# Side-chain swaps in a minibinder against actin-related protein 2/3 complex subunit 5

The target was actin-related protein 2/3 complex subunit 5 from Basidiomycota.

Target sequence: MSEYAFRKIDIDALDEDVLLPSDLFDPDPRGPDGALADAKRKSTDVRNLVSKGDIAGALNSILTDPPYGDGVDEAKKLTTSALLLILNSTRAAEIPGILKGLGPDQQDHLMAYLYKGMAALGHGQDVSGSVLLTWHEKLTEVAGVGCIVRVMTDRRIL

Starting minibinder sequence: GKRVYIHSFMSKGRLLALLTFQADKLPTEDEAKEILSPYGNFEIIASKRFKVDGKKIALFLARNLEKNGKPKILQQQ

Predicted starting complex, target first:
């Protein structure tokens, strides 16, 4: 019997072979309307903070209580779009300092968003693989390889 | 030790993969494609090499040029 120290392949089940989310995940406690209202507020806040150059504030907002639950797809789209805007608007030299200001849960949420962004490449999203890998590199340097493992084994879907 | 993580994504019928290597000797792009070759014909669309606490890490973001690739769970220690 072969044993693996770590196991991960993430199947991105967009439009194919997906177990119903309700079989795997709890609903968002905010409900669909609450999660959407929160996502709209955060999206507006992010645009304002980015325009002022406050990337740390924008990340702190979008990475707090992100929408993992079933039935909140519009909230997920809004928060993903806002997150990608932040990634595209940040100078590489600023990234390490910003990441050190995030809590451990926020660092894991950010890593999950990076993988979501990678899955969206080629779908007309305004982000490049190079930007995503730069953030992945810097986040791994700050948070350690354990962040990768935790996100790999987290079955929740942003 | 040597550790390898593979994330895969199915997007519009194409497999994307992120390979993360932590090892004393990091693979080349050709070696990374070779690791993925049982699963498809991959191109490397981005890569990074860096260190964490003196340990070398390489990232390879790859896209299968063939539609209809199906991912399998892959892990290495």
């Amino acid at each position: 019997m072969s044993e693996y120290a770590f196991r991960k392949i993430d199947i991105d089940a967009l439009d194919e072979d997906v177990l119903l989310p309700s079989d795997l995940f709890d609903p968002d406690p905010r409900g669909p309307d609450g999660a959407l209202a929160d996502a709209k507020r955060k999206s507006t806040d992010v645009r304002n903070l980015v325009s002022k150059g406050d990337i740390a504030g924008a990340l702190n907002s979008i990475l707090t209580d992100p929408p993992y639950g079933d039935g909140v797809d519009e909230a997920k789209k809004l928060t993903t779009s806002a997150l990608l805007l932040i990634l595209n608007s940040t100078r590489a030299a600023e990234i390490p300092g910003i990441l050190k200001g995030l809590g451990p849960d926020q660092q894991d949420h950010l890593m999950a968003y990076l993988y979501k962004g990678m899955a969206a490449l080629g779908h007309g999203q305004d982000v490049s693989g190079s930007v995503l890998l730069t953030w992945h590199e810097k986040l791994t340097e700050v948070a350690g390889v354990g962040c990768i493992v935790r996100v790999m084994t987290d079955r929740r879907i942003l | 030790g040597k550790r390898v993580y593979i994330h895969s994504f199915m997007s519009k019928g194409r497999l994307l993969a992120l390979l993360t290597f932590q090892a004393d000797k990091l693979p080349t792009e050709d070696e990374a494609k070779e690791i993925l070759s049982p699963y498809g014909n991959f191109e490397i669309i981005a890569s990074k090499r860096f260190k964490v606490d003196g340990k070398k890490i390489a990232l390879f973001l790859a896209r299968n040029l063939e539609k209809n690739g199906k991912p399998k769970i892959l892990q290495q220690q």

All structures and changes in binding described here were computed, not measured.

## Round 1: S8D and A46K

The S8D/A46K mutant looked like a step backward in predicted binding. The swaps added charges to the binder's first and third strands, but neither design could be placed reliably on the target, so contacts offered no explanation. The starting design remained the baseline.

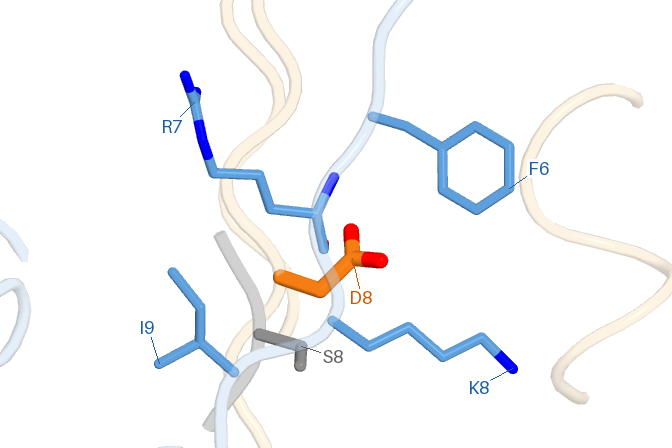
S8D near target F6, R7, K8 and I9, with the old binder overlaid on the new pose (old side chain gray, new one orange, target residues blue). These views use one predicted model apiece and draw its polar contacts as dashes; only those that persist from model to model count as bonds in the text.

## Round 2: V52A

V52A, in the binder's third strand, was predicted to favor binding. The binder now took up a credible pose, with A52 against target T140. The smaller side chain may have let the strand approach more closely. This variant became the baseline.

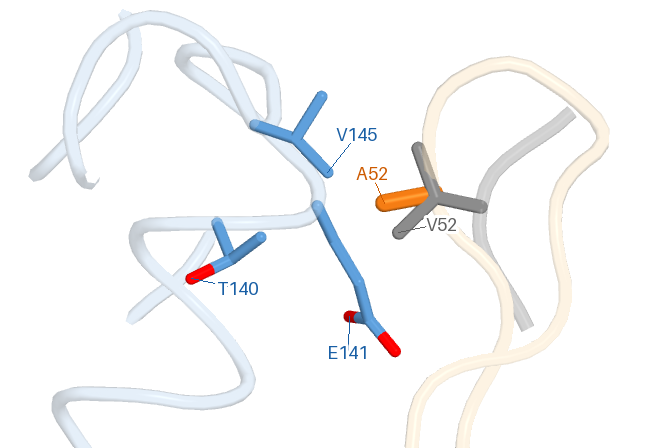
V52A with target T140, E141 and V145.

## Round 3: L59V

Once L59V was introduced, the modeled interaction persisted essentially unaltered. Valine, like leucine, reached from the fourth strand to target L133 and H136, suggesting that a shorter aliphatic group sufficed. The baseline kept leucine.

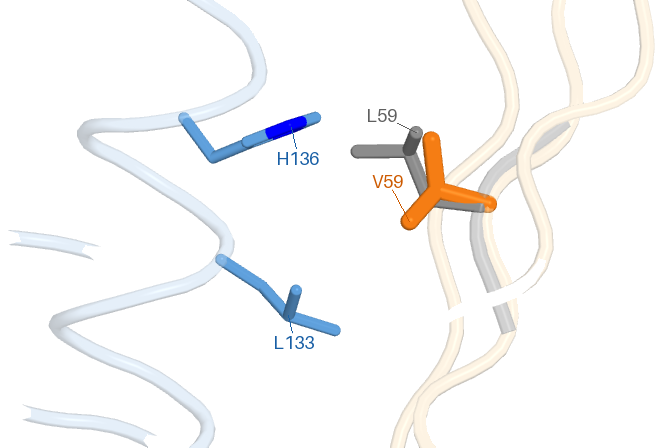
L59V with target L133 and H136, the old binder overlaid on the new pose.

## Round 4: F9I and F50Q

For the F9I/F50Q variant, binding was expected to be far weaker than the baseline's. Binder F9 had covered target Y115, M118 and A119, while F50 had lain along target E137, T140 and E141. Without these rings, no dependable pose emerged. Lost hydrophobic packing was a plausible cause, though neither swap was tested alone. Both were discarded.

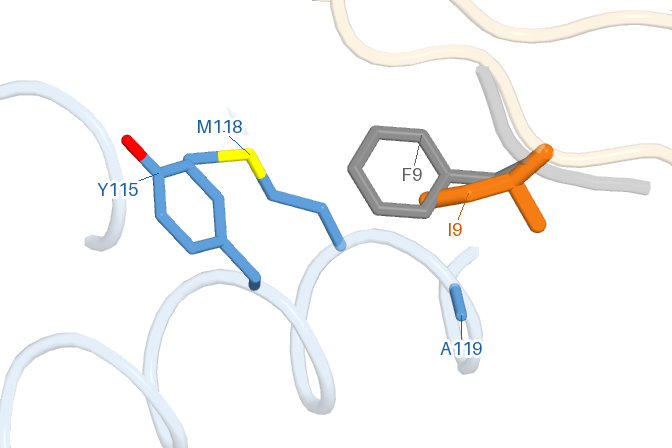
F9I with target Y115, M118 and A119, the variant overlaid on the earlier pose.

## Round 5: T20I

Modeling suggested that, upon T20I, the binder gained affinity. In the second strand, threonine had only grazed target I148, whereas isoleucine nestled against it, probably a better match for that nonpolar neighbor. The pose shifted, bringing binder L16 onto target L121 and binder L61 onto target L133. T20I was carried forward.

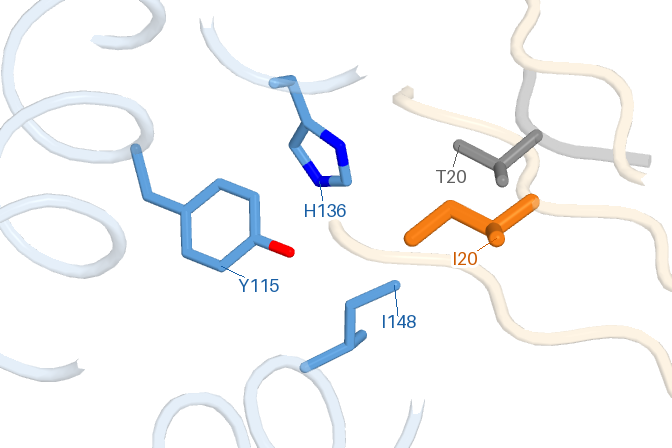
T20I with target Y115, H136 and I148.

## Round 6: L16I and K48R

The L16I/K48R mutant looked like an improvement in the model. Binder K48 had contacted target L133 and T134, with a hydrogen bond to T134 and a salt bridge to E137. Arginine retained both polar links, lay against L133 and E137, and added hydrogen bonds to the side chain and backbone of target S130, as its guanidinium group is well suited to do.

Binder position 16 gave up target L121 and only brushed M118. In the shifted pose, binder S11 bonded to the backbone of target A119, and binder L61 reached target M118. Credit could not be divided between the swaps, and both joined the baseline.

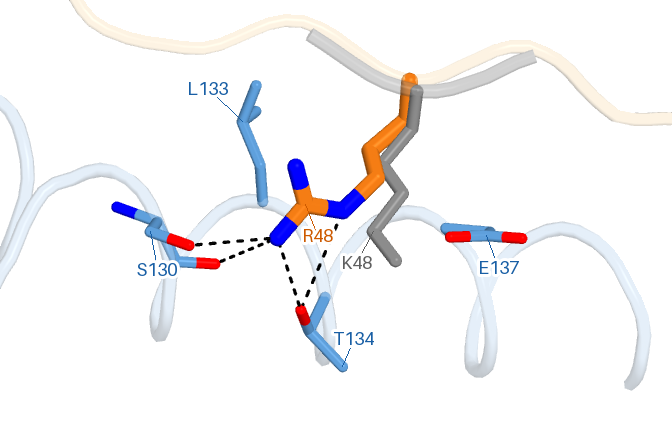
K48R with target S130, L133, T134 and E137.

## Round 7: D53K

D53K, in a binder loop, had a roughly neutral influence on predicted binding. A hydrogen bond to the backbone of target V145 gave way to one with the backbone of V142, plus contact with G144. The pose moved, and binder R48 lost its packing against target E137. These changes may have offset one another. The baseline kept aspartate.

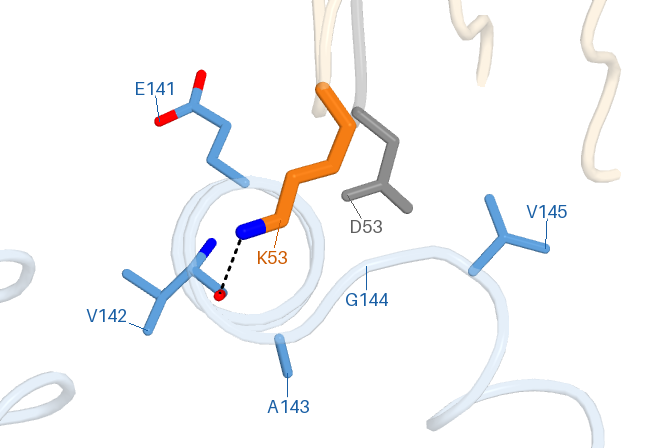
D53K with target E141, V142, A143, G144 and V145.

## Round 8: L18W

Once L18W was introduced, the computed interaction weakened sharply. Leucine, in the second strand, had fitted against target Y115 and M118, but the tryptophan variant had no trustworthy pose. The indole was probably too bulky for this site, and the swap was dropped.

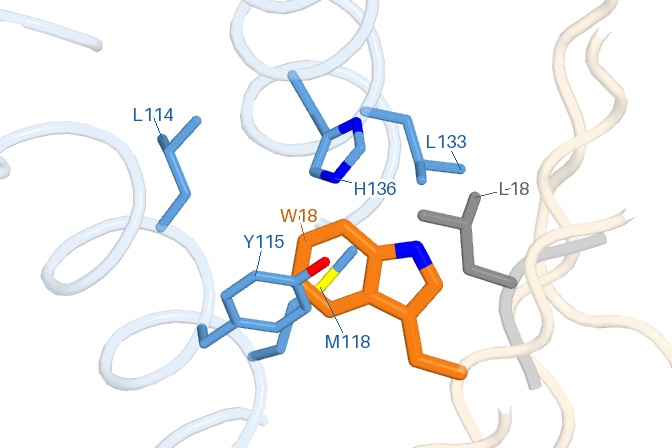
L18W with target L114, Y115, M118, L133 and H136.

## Round 9: F9Y and L61S

For the F9Y/L61S variant, binding was expected to be weaker than the baseline's. Binder Y9 touched target A119 but lost Y115 and M118. Binder L61 had sat among target M118, L121, G129 and L133, while serine offered only a hydrogen bond to the M118 backbone.

As the pose shifted, binder H7 left target Y115, and binder S11 lost its bonds to the target A119 and L121 backbones. New contacts from binder S11, I16 and I20 apparently did not compensate. Neither swap was kept.

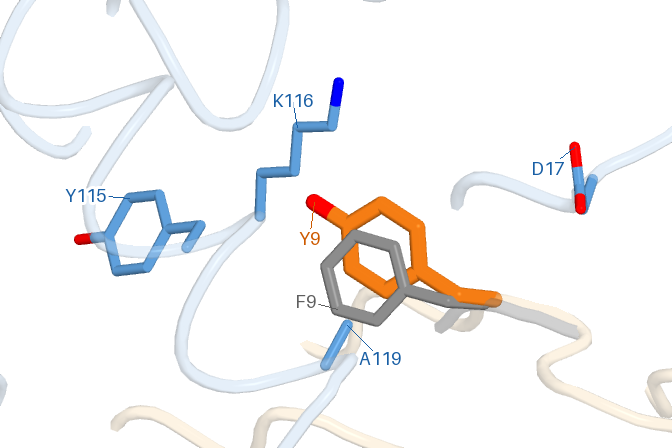
F9Y with target D17, Y115, K116 and A119, the old binder overlaid on the new pose.

## Round 10: F9V and L59Y

Modeling suggested that, upon F9V and L59Y, the binder lost much of its affinity. The baseline contacts of F9 with target Y115, M118 and A119, and of L59 with target L133 and H136, gave way to an uncertain pose. Valine may have left a gap, or tyrosine may have crowded its site. The baseline stood.

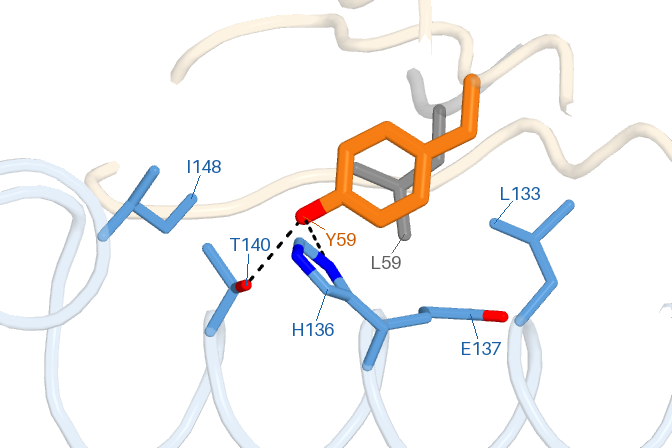
L59Y with target L133, H136, E137, T140 and I148.

## Round 11: K12D and K70P

The K12D/K70P mutant looked like an improvement in predicted binding. Both swaps lay in binder loops. Position 12 still touched target H123 and hydrogen-bonded to it through the binder backbone, while position 70 made no persistent target contact before or after. The contacts therefore did not explain the gain. Both swaps were retained.

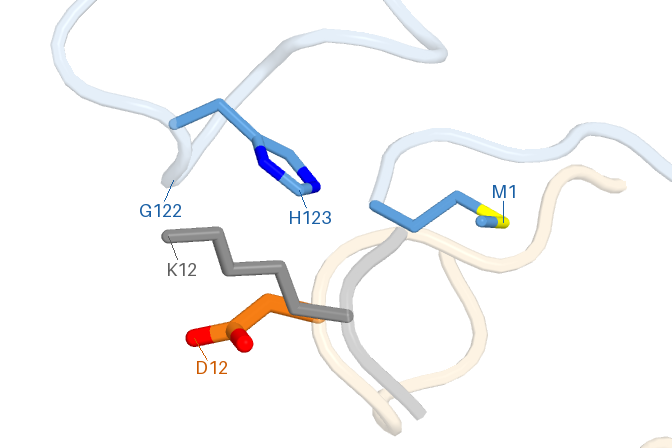
K12D with target M1, G122 and H123.

## Round 12: S11N and A17S

Together, S11N and A17S were predicted to favor binding. Like serine, binder N11 hydrogen-bonded to target H123 and the backbones of A119 and L121. Binder position 17 stayed free of lasting contact, and binder D12 lost its backbone bond to H123. With no new partners, the source of the gain was unclear. The pair entered the baseline.

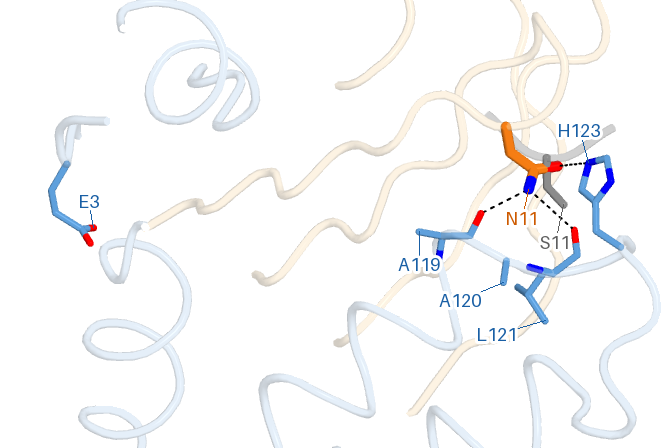
S11N with target E3, A119, A120, L121 and H123.

## Round 13: K51R

Once K51R was introduced, the modeled interaction remained about as strong. Both basic residues merely skimmed target E141 from the third strand, suggesting a peripheral position. A shift in pose brought binder I35 onto target Y4 without evident benefit, and the baseline kept lysine.

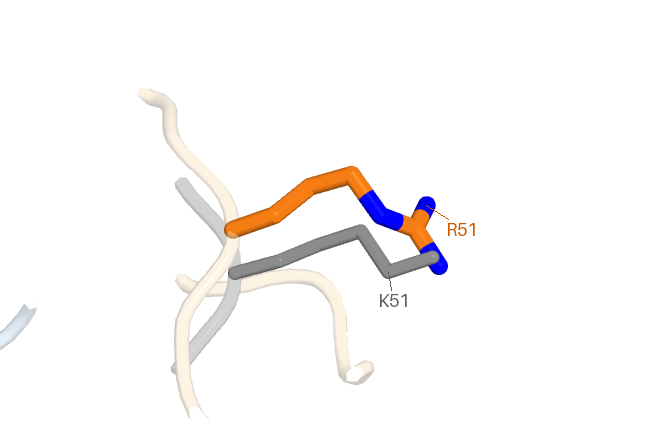
K51R, with no target residue close enough to be drawn.

## Round 14: H7Y and S8G

For the H7Y/S8G variant, binding was expected to be far weaker than the baseline's. Binder H7 had touched target Y115 and M152, but in the altered pose tyrosine kept only M152. Binder position 8, previously without stable contact, just brushed target R7. Losing Y115 may have mattered, as may glycine's tendency to loosen a strand. Both swaps were discarded.

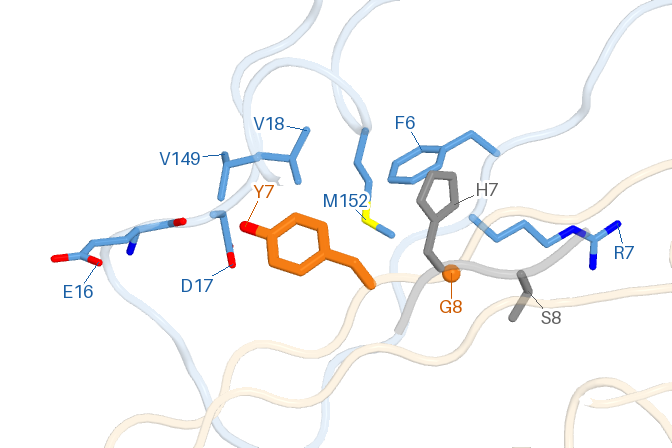
H7Y and S8G with target F6, R7, E16, D17, V18, V149 and M152.

## Round 15: F9Y

Modeling suggested that, upon F9Y alone, the binder lost affinity. Tyrosine retained the contacts with target Y115, M118 and A119, so no lost partner accounted for the decline. Its hydroxyl may have been poorly accommodated on this largely nonpolar patch. The baseline kept phenylalanine.

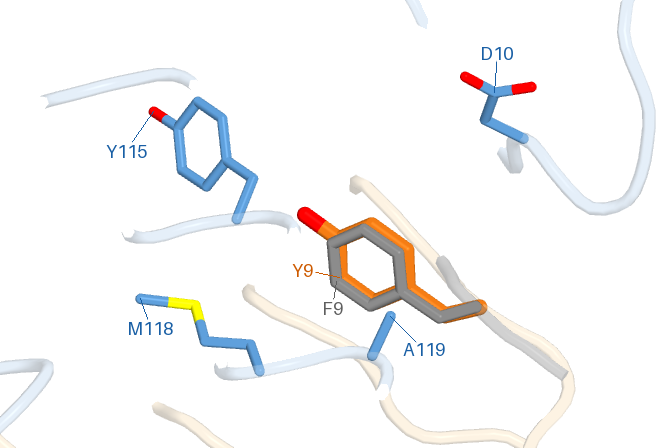
F9Y with target D10, Y115, M118 and A119.

## Round 16: Y5L and Q76D

The Y5L/Q76D mutant looked like a wash in the model. In the first strand, leucine kept tyrosine's contact with target M152 but lost V149, while binder loop position 76 remained unengaged. New contacts of binder I16 with target L121 and binder L59 with target E137 may have compensated. The baseline was unchanged.

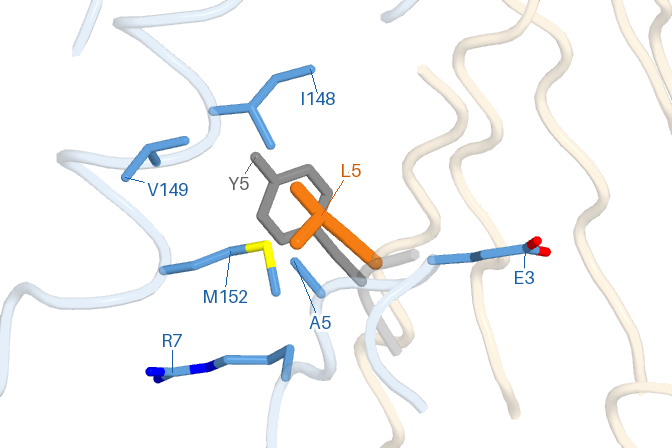
Y5L with target E3, A5, R7, I148, V149 and M152.

## Round 17: V4Y and S47I

V4Y with S47I was predicted to disfavor binding. Binder Y4 reached target D10, where valine had made no sustained contact, and binder position 47 grazed target L133 before and after. These contacts did not explain the loss. Neither swap was adopted.

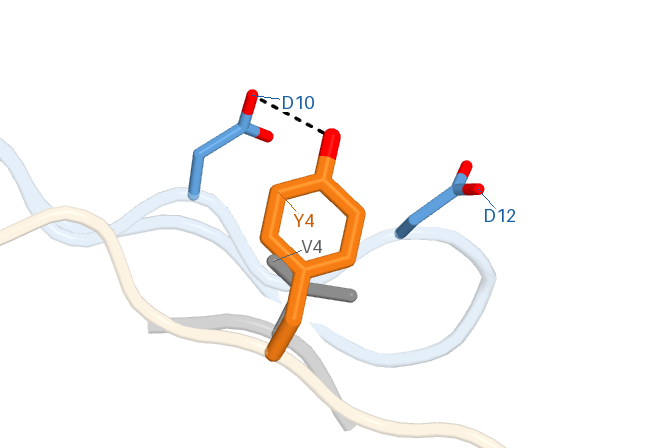
V4Y with target D10 and D12, the old binder overlaid on the new pose.

## The final design and what the predictions favor

The best design came from round 12 and carried S11N, K12D, L16I, A17S, T20I, K48R, V52A and K70P. Its predicted binding was far better than the starting design's, and its interface was modeled with confidence.

Final sequence: GKRVYIHSFMNDGRLISLLIFQADKLPTEDEAKEILSPYGNFEIIASRRFKADGKKIALFLARNLEKNGPPKILQQQ

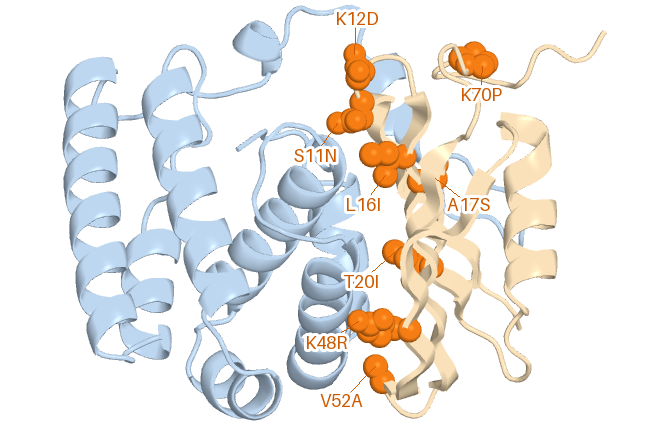
The final complex, with the target pale blue, the binder pale orange and the side chains differing from the start as orange spheres.

The predictions favored binder strands presenting closely fitted nonpolar side chains to the target's helices. Binder F9 and L18 covered target Y115 and M118, with binder H7 alongside at Y115 and M152, and binder L61 spanned target M118, G129 and L133. Isoleucine suited position 20 opposite target I148, and leucine or valine suited position 59 opposite target L133 and H136. The ring of binder F50 and the small A52 both met target T140.

Polar contacts flanked this core. The favored design used arginine at 48 for target S130, T134 and E137, and asparagine at 11 for target H123 and the nearby backbone, although both arrived in paired swaps. Positions 51 and 53 tolerated the replacements tried.

The predictions argued most directly against tryptophan at 18 and tyrosine at 9. Paired swaps also cautioned against shrinking F9, placing polar residues at 50 or 61, introducing tyrosine at 7 or 59, or putting glycine at 8, though their individual costs remained unresolved.